The target is a tail assembly chaperone: MATKTTTARKPAAKKQPSAAELARREAQSKRDTGAPQPVHVEVMGIALDVDPTDVDDFDAMVAMEQGDYRPMLELLIPDEGEREAALTALREESGKLRYSKVVEFVQSVFQSLRQGN

The starting binder is a nanobody, numbered sequentially along its chain: QVQLVESGGGLVQAGGSLRLSCAASGFTFRIYFMAWYRQAPGKEREWVAAISVRTGSTKYADSVKGRFTISRDNAKNTVYLQMNSLKPEDTAVYYCYVFSGEKYWGQGTQVTVSA

This is the structural model for those sequences.
Amino acid sequence: MATKTTTARKPAAKKQPSAAELARREAQSKRDTGAPQPVHVEVMGIALDVDPTDVDDFDAMVAMEQGDYRPMLELLIPDEGEREAALTALREESGKLRYSKVVEFVQSVFQSLRQGN
Amino acid sequence: QVQLVESGGGLVQAGGSLRLSCAASGFTFRIYFMAWYRQAPGKEREWVAAISVRTGSTKYADSVKGRFTISRDNAKNTVYLQMNSLKPEDTAVYYCYVFSGEKYWGQGTQVTVSA
């Protein structure tokens, strides 16, 4: 589930909202009710909105500590297309995706969450 | 300052029990999970057990399942490791570990299991 923090504009009410528009409206509703807010992070050229409660997933965190970052990546970027685009941004020109780059990306997201909190 | 204080280690005969404690203090950001690792002489540090702060869910290394129990006292921000049916191969320095977006390690407590 992708979490987003947006400055919603009121004028879109006249058309069927897109999936992205509906997600922005849901995030706004959560802010109005006092629910935890998504945190916007931009890391290594990749922008994402992270719901801090969504990343608190024990199975994903244990997997990450054991060297398997895929469950955490799926939580951070739930949409497969967006996740693949982000991973492509981390790849070398050769197409190689180094494990250390994935680790750096995830660590930087958590560091941003700590500093933004 | 973040502090992790382990206690409860010692010398015990095979088949015996010990209970380790780790008190966590000084954290200003949420703690996601707490864990125990161990390192035997000449070996790499290995994961033993972990517990979710949010849900209380636990996971164990295969070598300790059914013998060790990790638990947490939410009010004290303290994690425990109950070690039963101890074997000589459990001899190690046991380290408290906290993940709070960064990794935090205690100084370790020695557990020695004699035959």

All structures and binding outcomes here are computed, and none is measured.

## Mutant 1: R30Y

The R30Y variant is predicted to bind the target better. In CDR1, R30 offers only a hydrogen bond to the backbone of target P52. Y30 instead lies against target P36 and D56 and hydrogen-bonds to D56. Tyrosine's pairing of a flat ring with a polar tip probably explains the gain, and the mutant becomes the running best.

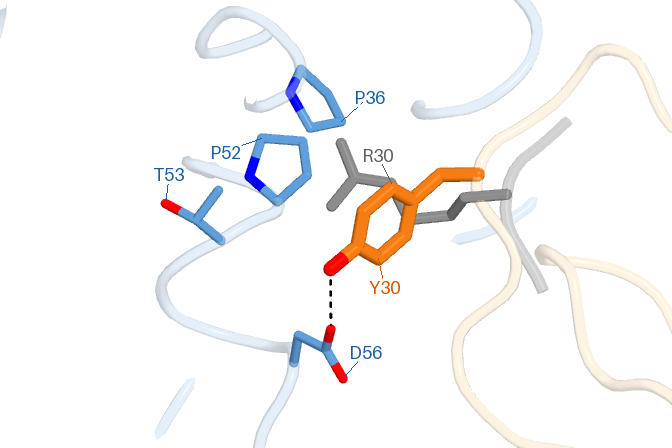
R30Y near target P36, P52, T53 and D56, with the old side chain gray, the new one orange and target residues blue. The close-ups each come from a single predicted structure, whose polar contacts are dashed; the description keeps to bonds found in a majority of the models.

## Mutant 2: Y32F + G101S

With Y32F + G101S included, the binder is expected to outbind the running best. Y32 in CDR1 contacts target D56, M61 and F110, whereas F32, lacking the hydroxyl, settles among the hydrophobic M64, V106 and F110. Position 101 in CDR3 only grazes the target as either residue.

The binder also shifts. Its Y30 leaves target D56 for F110 and forms a backbone hydrogen bond to Q107, while its F29 trades target R114 for Q107. Better hydrophobic burial is a plausible cause, though neither substitution is tested alone. Both carry forward.

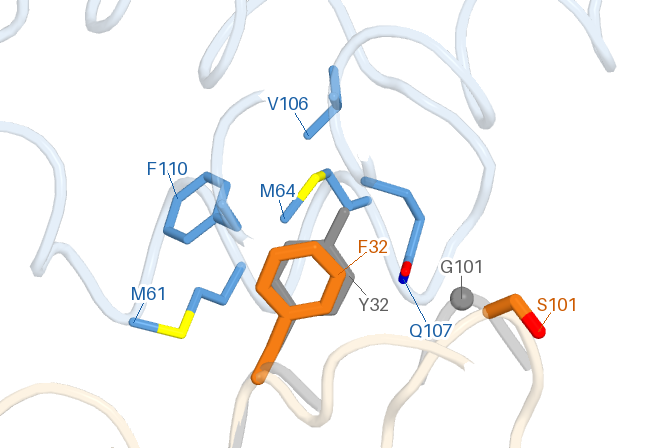
Y32F + G101S near target M61, M64, V106, Q107 and F110, with the old binder laid onto the new pose.

## Mutant 3: F32M + S100P

Once F32M + S100P is in the sequence, predicted affinity is much lower. No reliable binding arrangement emerges. Methionine replaces the rigid ring against target M64, V106 and F110, while proline constrains CDR3 where S100 only brushes target Q107. Either could be responsible, and neither is kept.

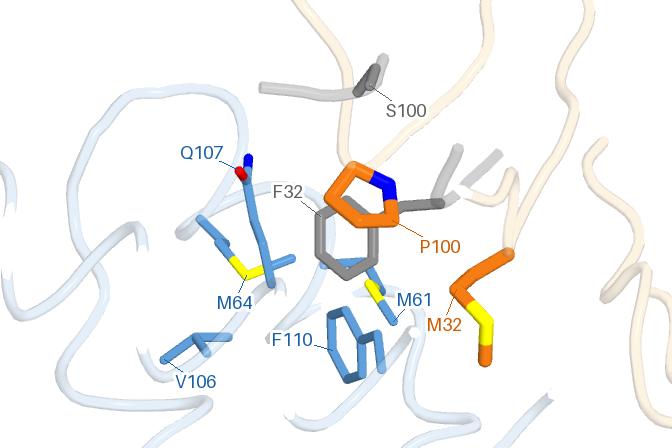
F32M + S100P with target M61, M64, V106, Q107 and F110.

## Mutant 4: Y97R

Modelled affinity after Y97R is sharply reduced. Y97 in CDR3 rests on target E65 and hydrogen-bonds to it. Arginine might seem a natural partner for glutamate, yet the model cannot place this mutant with confidence, so complementary charge is evidently not enough. Y97 stays.

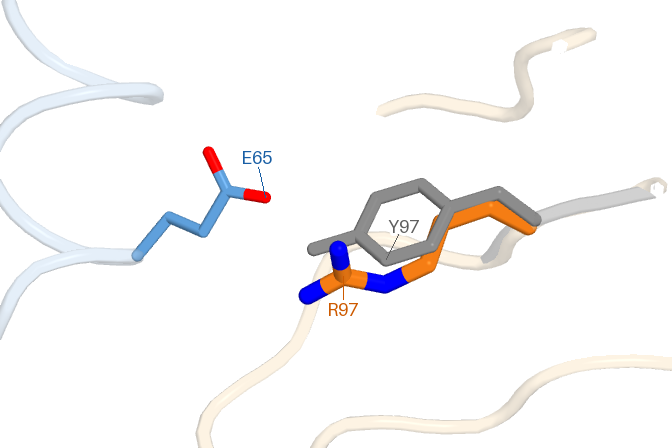
Y97R beside target E65, with the variant laid onto the earlier design's pose.

## Mutant 5: A50I + S57M

In this binder, A50I + S57M greatly reduces predicted binding. In CDR2, I50 touches target F58 as alanine does. M57 contacts target D56 and F58 but forfeits serine's hydrogen bond to D56, and binder F33 loses its hold on F58. The larger side chains may crowd that ring, and the pair is dropped.

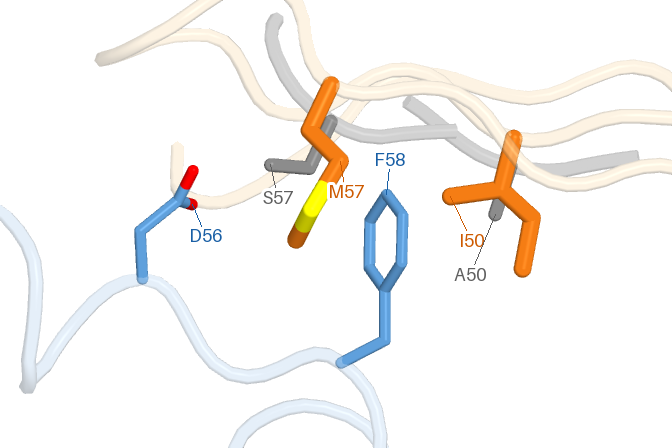
A50I + S57M beside target D56 and F58.

## Mutant 6: F33Y

The F33Y variant is predicted to bind less well. The CDR1 ring still meets target F58 and M61, and its new hydroxyl hydrogen-bonds to target E65. That bond may not repay the cost of stripping water from polar groups beside a hydrophobic patch. F33 is retained.

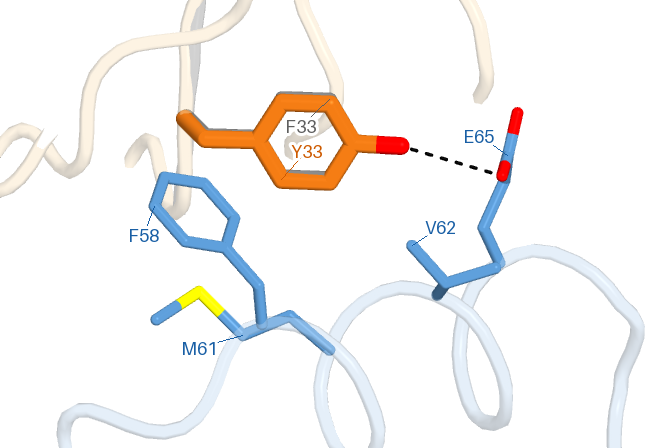
F33Y with target F58, M61, V62 and E65.

## Mutant 7: F32Y + K103F

Carrying F32Y + K103F, the binder is expected to fall far short of the running best. Its placement becomes uncertain. Y32, tolerated in the starting arrangement, returns a hydroxyl to a position now facing target M64, V106 and F110. F103 removes a CDR3 positive charge next to target E65. Both are plausible liabilities, and both are discarded.

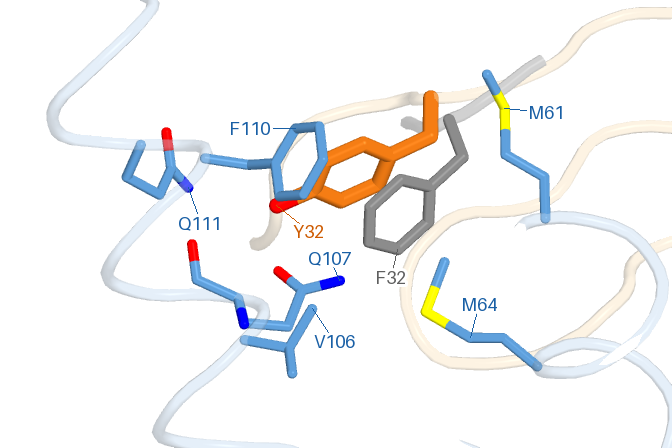
F32Y near target M61, M64, V106, Q107, F110 and Q111, with the variant laid onto the earlier design's pose.

## Mutant 8: Y30P + F32Y

Once Y30P + F32Y is introduced, computed affinity is far lower. No dependable complex is found. Y30 spans target F110, Q111 and R114 and bonds to Q107 through its backbone; proline has neither the aromatic ring nor a backbone NH. Since F32Y also alters the neighboring hydrophobic contact, the blame cannot be divided. The running best stands.

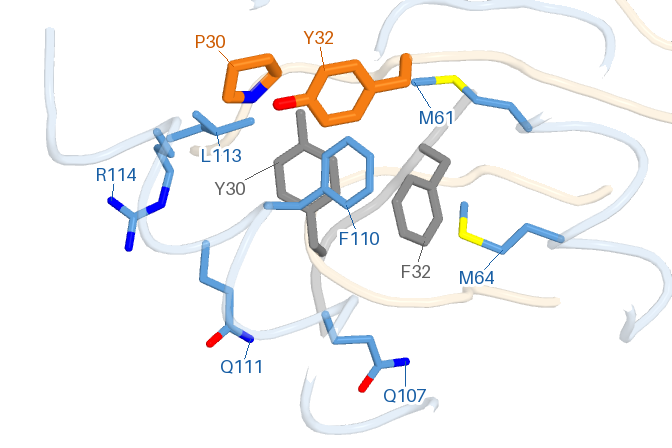
Y30P + F32Y with target M61, M64, Q107, F110, Q111, L113 and R114.

## Mutant 9: R54Y + F99G

Predicted affinity after R54Y + F99G is greatly reduced. The mutant has no well-defined position on the target. R54 in CDR2 hydrogen-bonds to target N117 and the P52 backbone and touches P52 and L113, a reach tyrosine may not reproduce. G99 deletes the CDR3 ring covering target M64 and E65. Neither substitution is adopted.

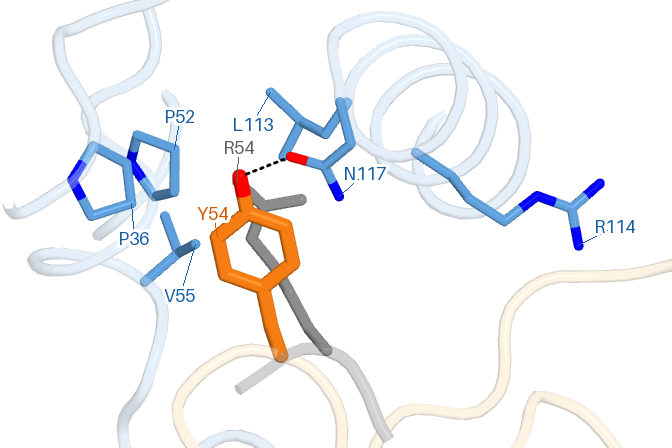
R54Y with target P36, P52, V55, L113, R114 and N117.

## Mutant 10: S101Q

In this binder, S101Q boosts predicted binding. S101 hardly reaches target Q107, whereas the longer glutamine lies against it. The added reach probably closes a gap while keeping the site polar. Q101 joins the running best.

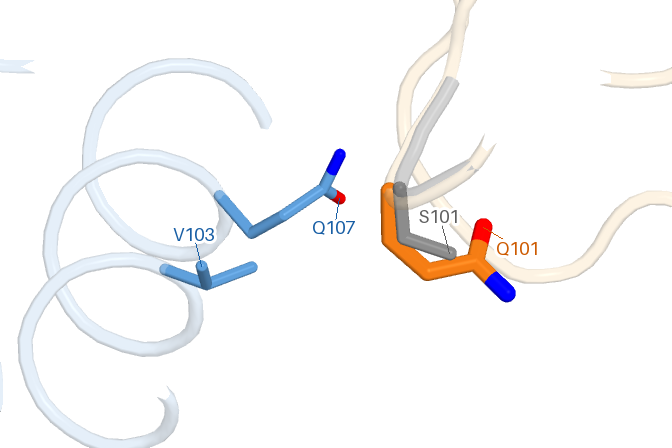
S101Q near target V103 and Q107.

## Mutant 11: Y30P + S57L

The Y30P + S57L variant is predicted to bind far more weakly. Again proline at 30 appears in a mutant that cannot be reliably placed, this time with F32 intact. However, leucine also removes the hydroxyl that bonds S57 to target D56, so proline is not isolated as the cause. Both are set aside.

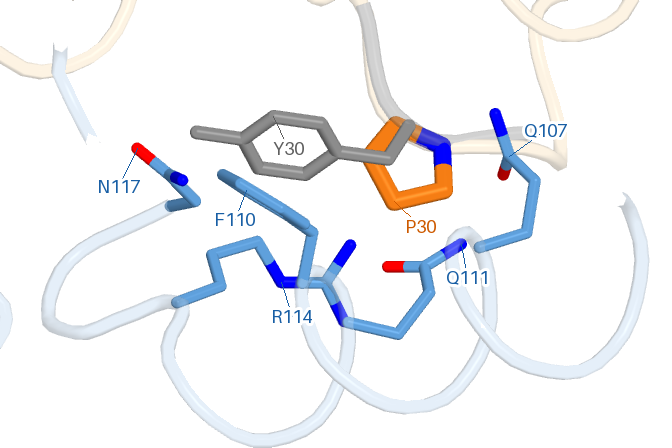
Y30P near target Q107, F110, Q111, R114 and N117, with the variant laid onto the earlier design's pose.

## Mutant 12: F33Y + R54K

With F33Y + R54K included, the binder is expected to underperform the running best. Y33 keeps target F58 and M61, this time without a bond to E65. K54 preserves arginine's charge but loses the hydrogen bond to the target P52 backbone, only skimming P52 and L113. F33Y is unfavorable by itself, so lysine's share is unclear. Neither is kept.

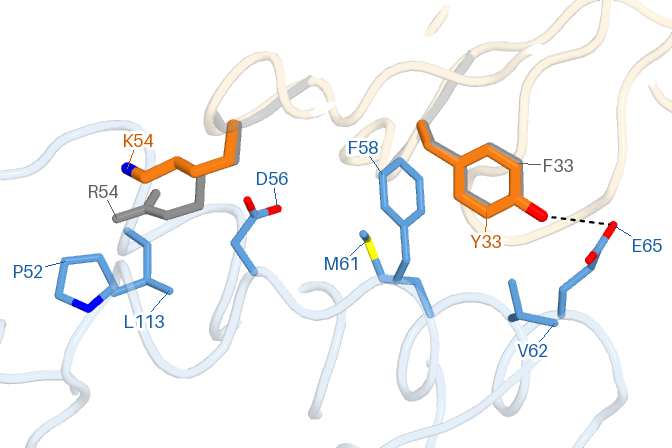
F33Y + R54K near target P52, D56, F58, M61, V62, E65 and L113, with the old binder laid onto the new pose.

## Mutant 13: F33H

Once F33H is in place, modelled affinity is much lower. The smaller, more polar ring keeps target M61 and hydrogen-bonds to E65 but lets go of F58. Binder Q101 also loses target Q107. As with tyrosine, a bond to E65 seems a poor exchange for a fully nonpolar ring, and F33 remains.

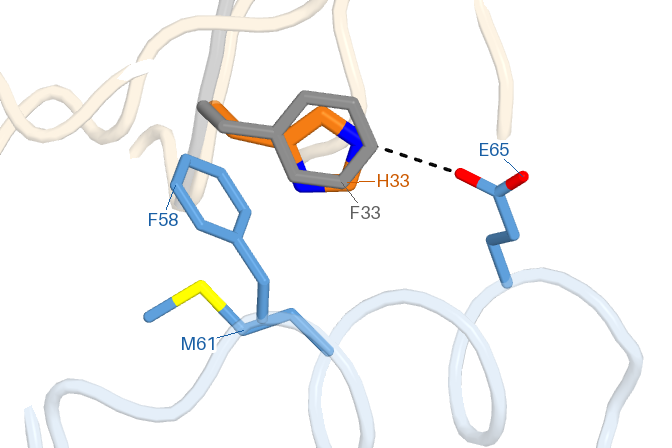
F33H with target F58, M61 and E65.

## Mutant 14: F32I + S57G

Computed affinity after F32I + S57G is steeply reduced. I32 retains target M61 and M64 but misses V106 and F110, suggesting that hydrophobicity without the ring's reach is insufficient. G57 gives up the bond to target D56. Elsewhere, binder F33 gains contact with target E65, while binder T28 loses a backbone hydrogen bond to target Q111. The pair is not carried forward.

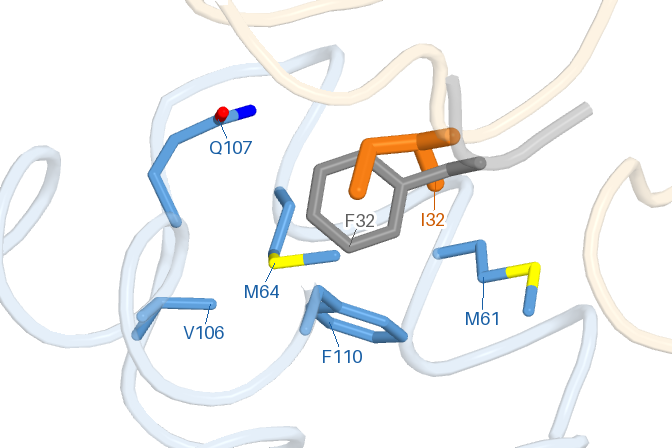
F32I with target M61, M64, V106, Q107 and F110.

## Mutant 15: F29H + Y97E

In this binder, F29H + Y97E strengthens predicted binding. H29 in CDR1 rests on target Q107 as phenylalanine does. E97 gives up tyrosine's hydrogen bond and brings a like charge close to target E65. Binder T28 and S52 also lose their contacts with target Q111 and F58, respectively.

These changes do not explain the gain, but two salt bridges appear: binder K59 with target D59, and binder K103 with target E65. E97 might help position K103 where arginine at 97 would repel it, though its effect cannot be separated from that of H29. Both enter the running best.

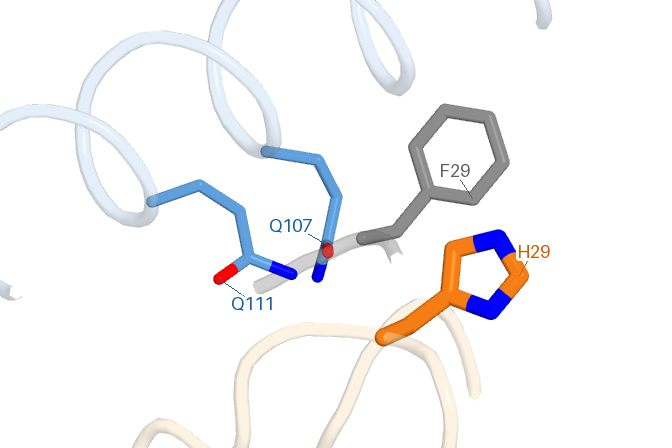
F29H near target Q107 and Q111.

## Mutant 16: Y30I + F33V

The Y30I + F33V variant is predicted to bind much worse. I30 preserves tyrosine's contacts, but V33 holds only target M61 and loses F58. Binder S52 regains F58, while binder F32, R54 and S57 lose contacts with target V106, P52 and D56, respectively. The missing ring at 33 is the likelier cause, though unproven, and the running best is unchanged.

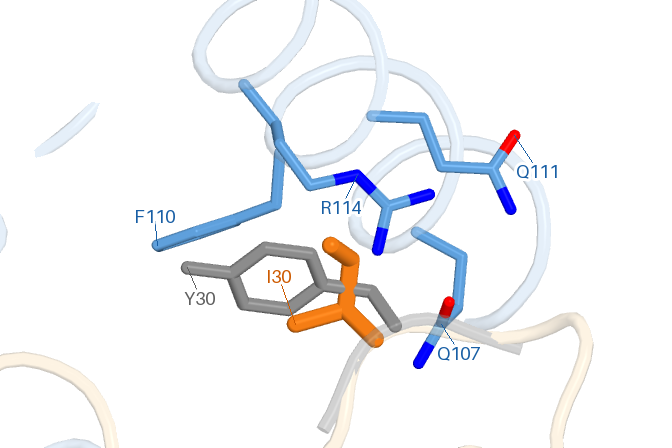
Y30I with target Q107, F110, Q111 and R114.

## What the target favors

The best design overall is mutant 15, which differs from the start by F29H + R30Y + Y32F + Y97E + G101Q. Its interface is confidently modelled, and its predicted binding is far stronger than the starting binder's.

Final sequence: QVQLVESGGGLVQAGGSLRLSCAASGFTHYIFFMAWYRQAPGKEREWVAAISVRTGSTKYADSVKGRFTISRDNAKNTVYLQMNSLKPEDTAVYYCEVFSQEKYWGQGTQVTVSA

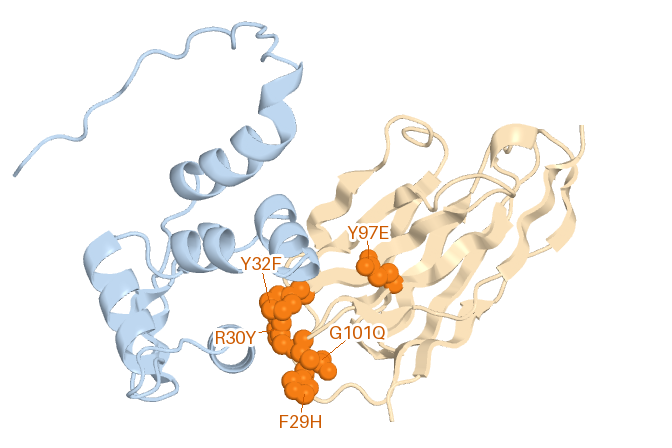
The whole final complex, with the target pale blue, the binder pale orange and side chains that differ from the start as orange spheres.

The predictions favor an aromatic core against the target's helices. Binder F32 covers target M61, M64, V106 and F110, F33 covers F58 and M61, and F99 covers M64 and E65. Binder Y30 lies across target F110, Q111 and R114, with its backbone bonded to Q107, which binder H29 also touches. Glutamine is preferred to serine at binder position 101, although its contact is not evident in the final model.

Around this core, the models favor well-placed polar groups. The small hydroxyl-bearing binder residues S52, T55 and S57 hydrogen-bond to target D56, R54 reaches the target P52 backbone, and K59 and K103 pair with target D59 and E65.

The clearest things to avoid, each tested alone, are tyrosine or histidine at binder position 33 and arginine at 97. Paired substitutions also caution against proline at 30, replacing F32 or S57, adding bulk at 50, and giving up R54, F99 or K103. In these predictions, an extra hydrogen bond or a nominal charge match does not guarantee a gain, and the best design keeps its nonpolar rings on the target's hydrophobic patch.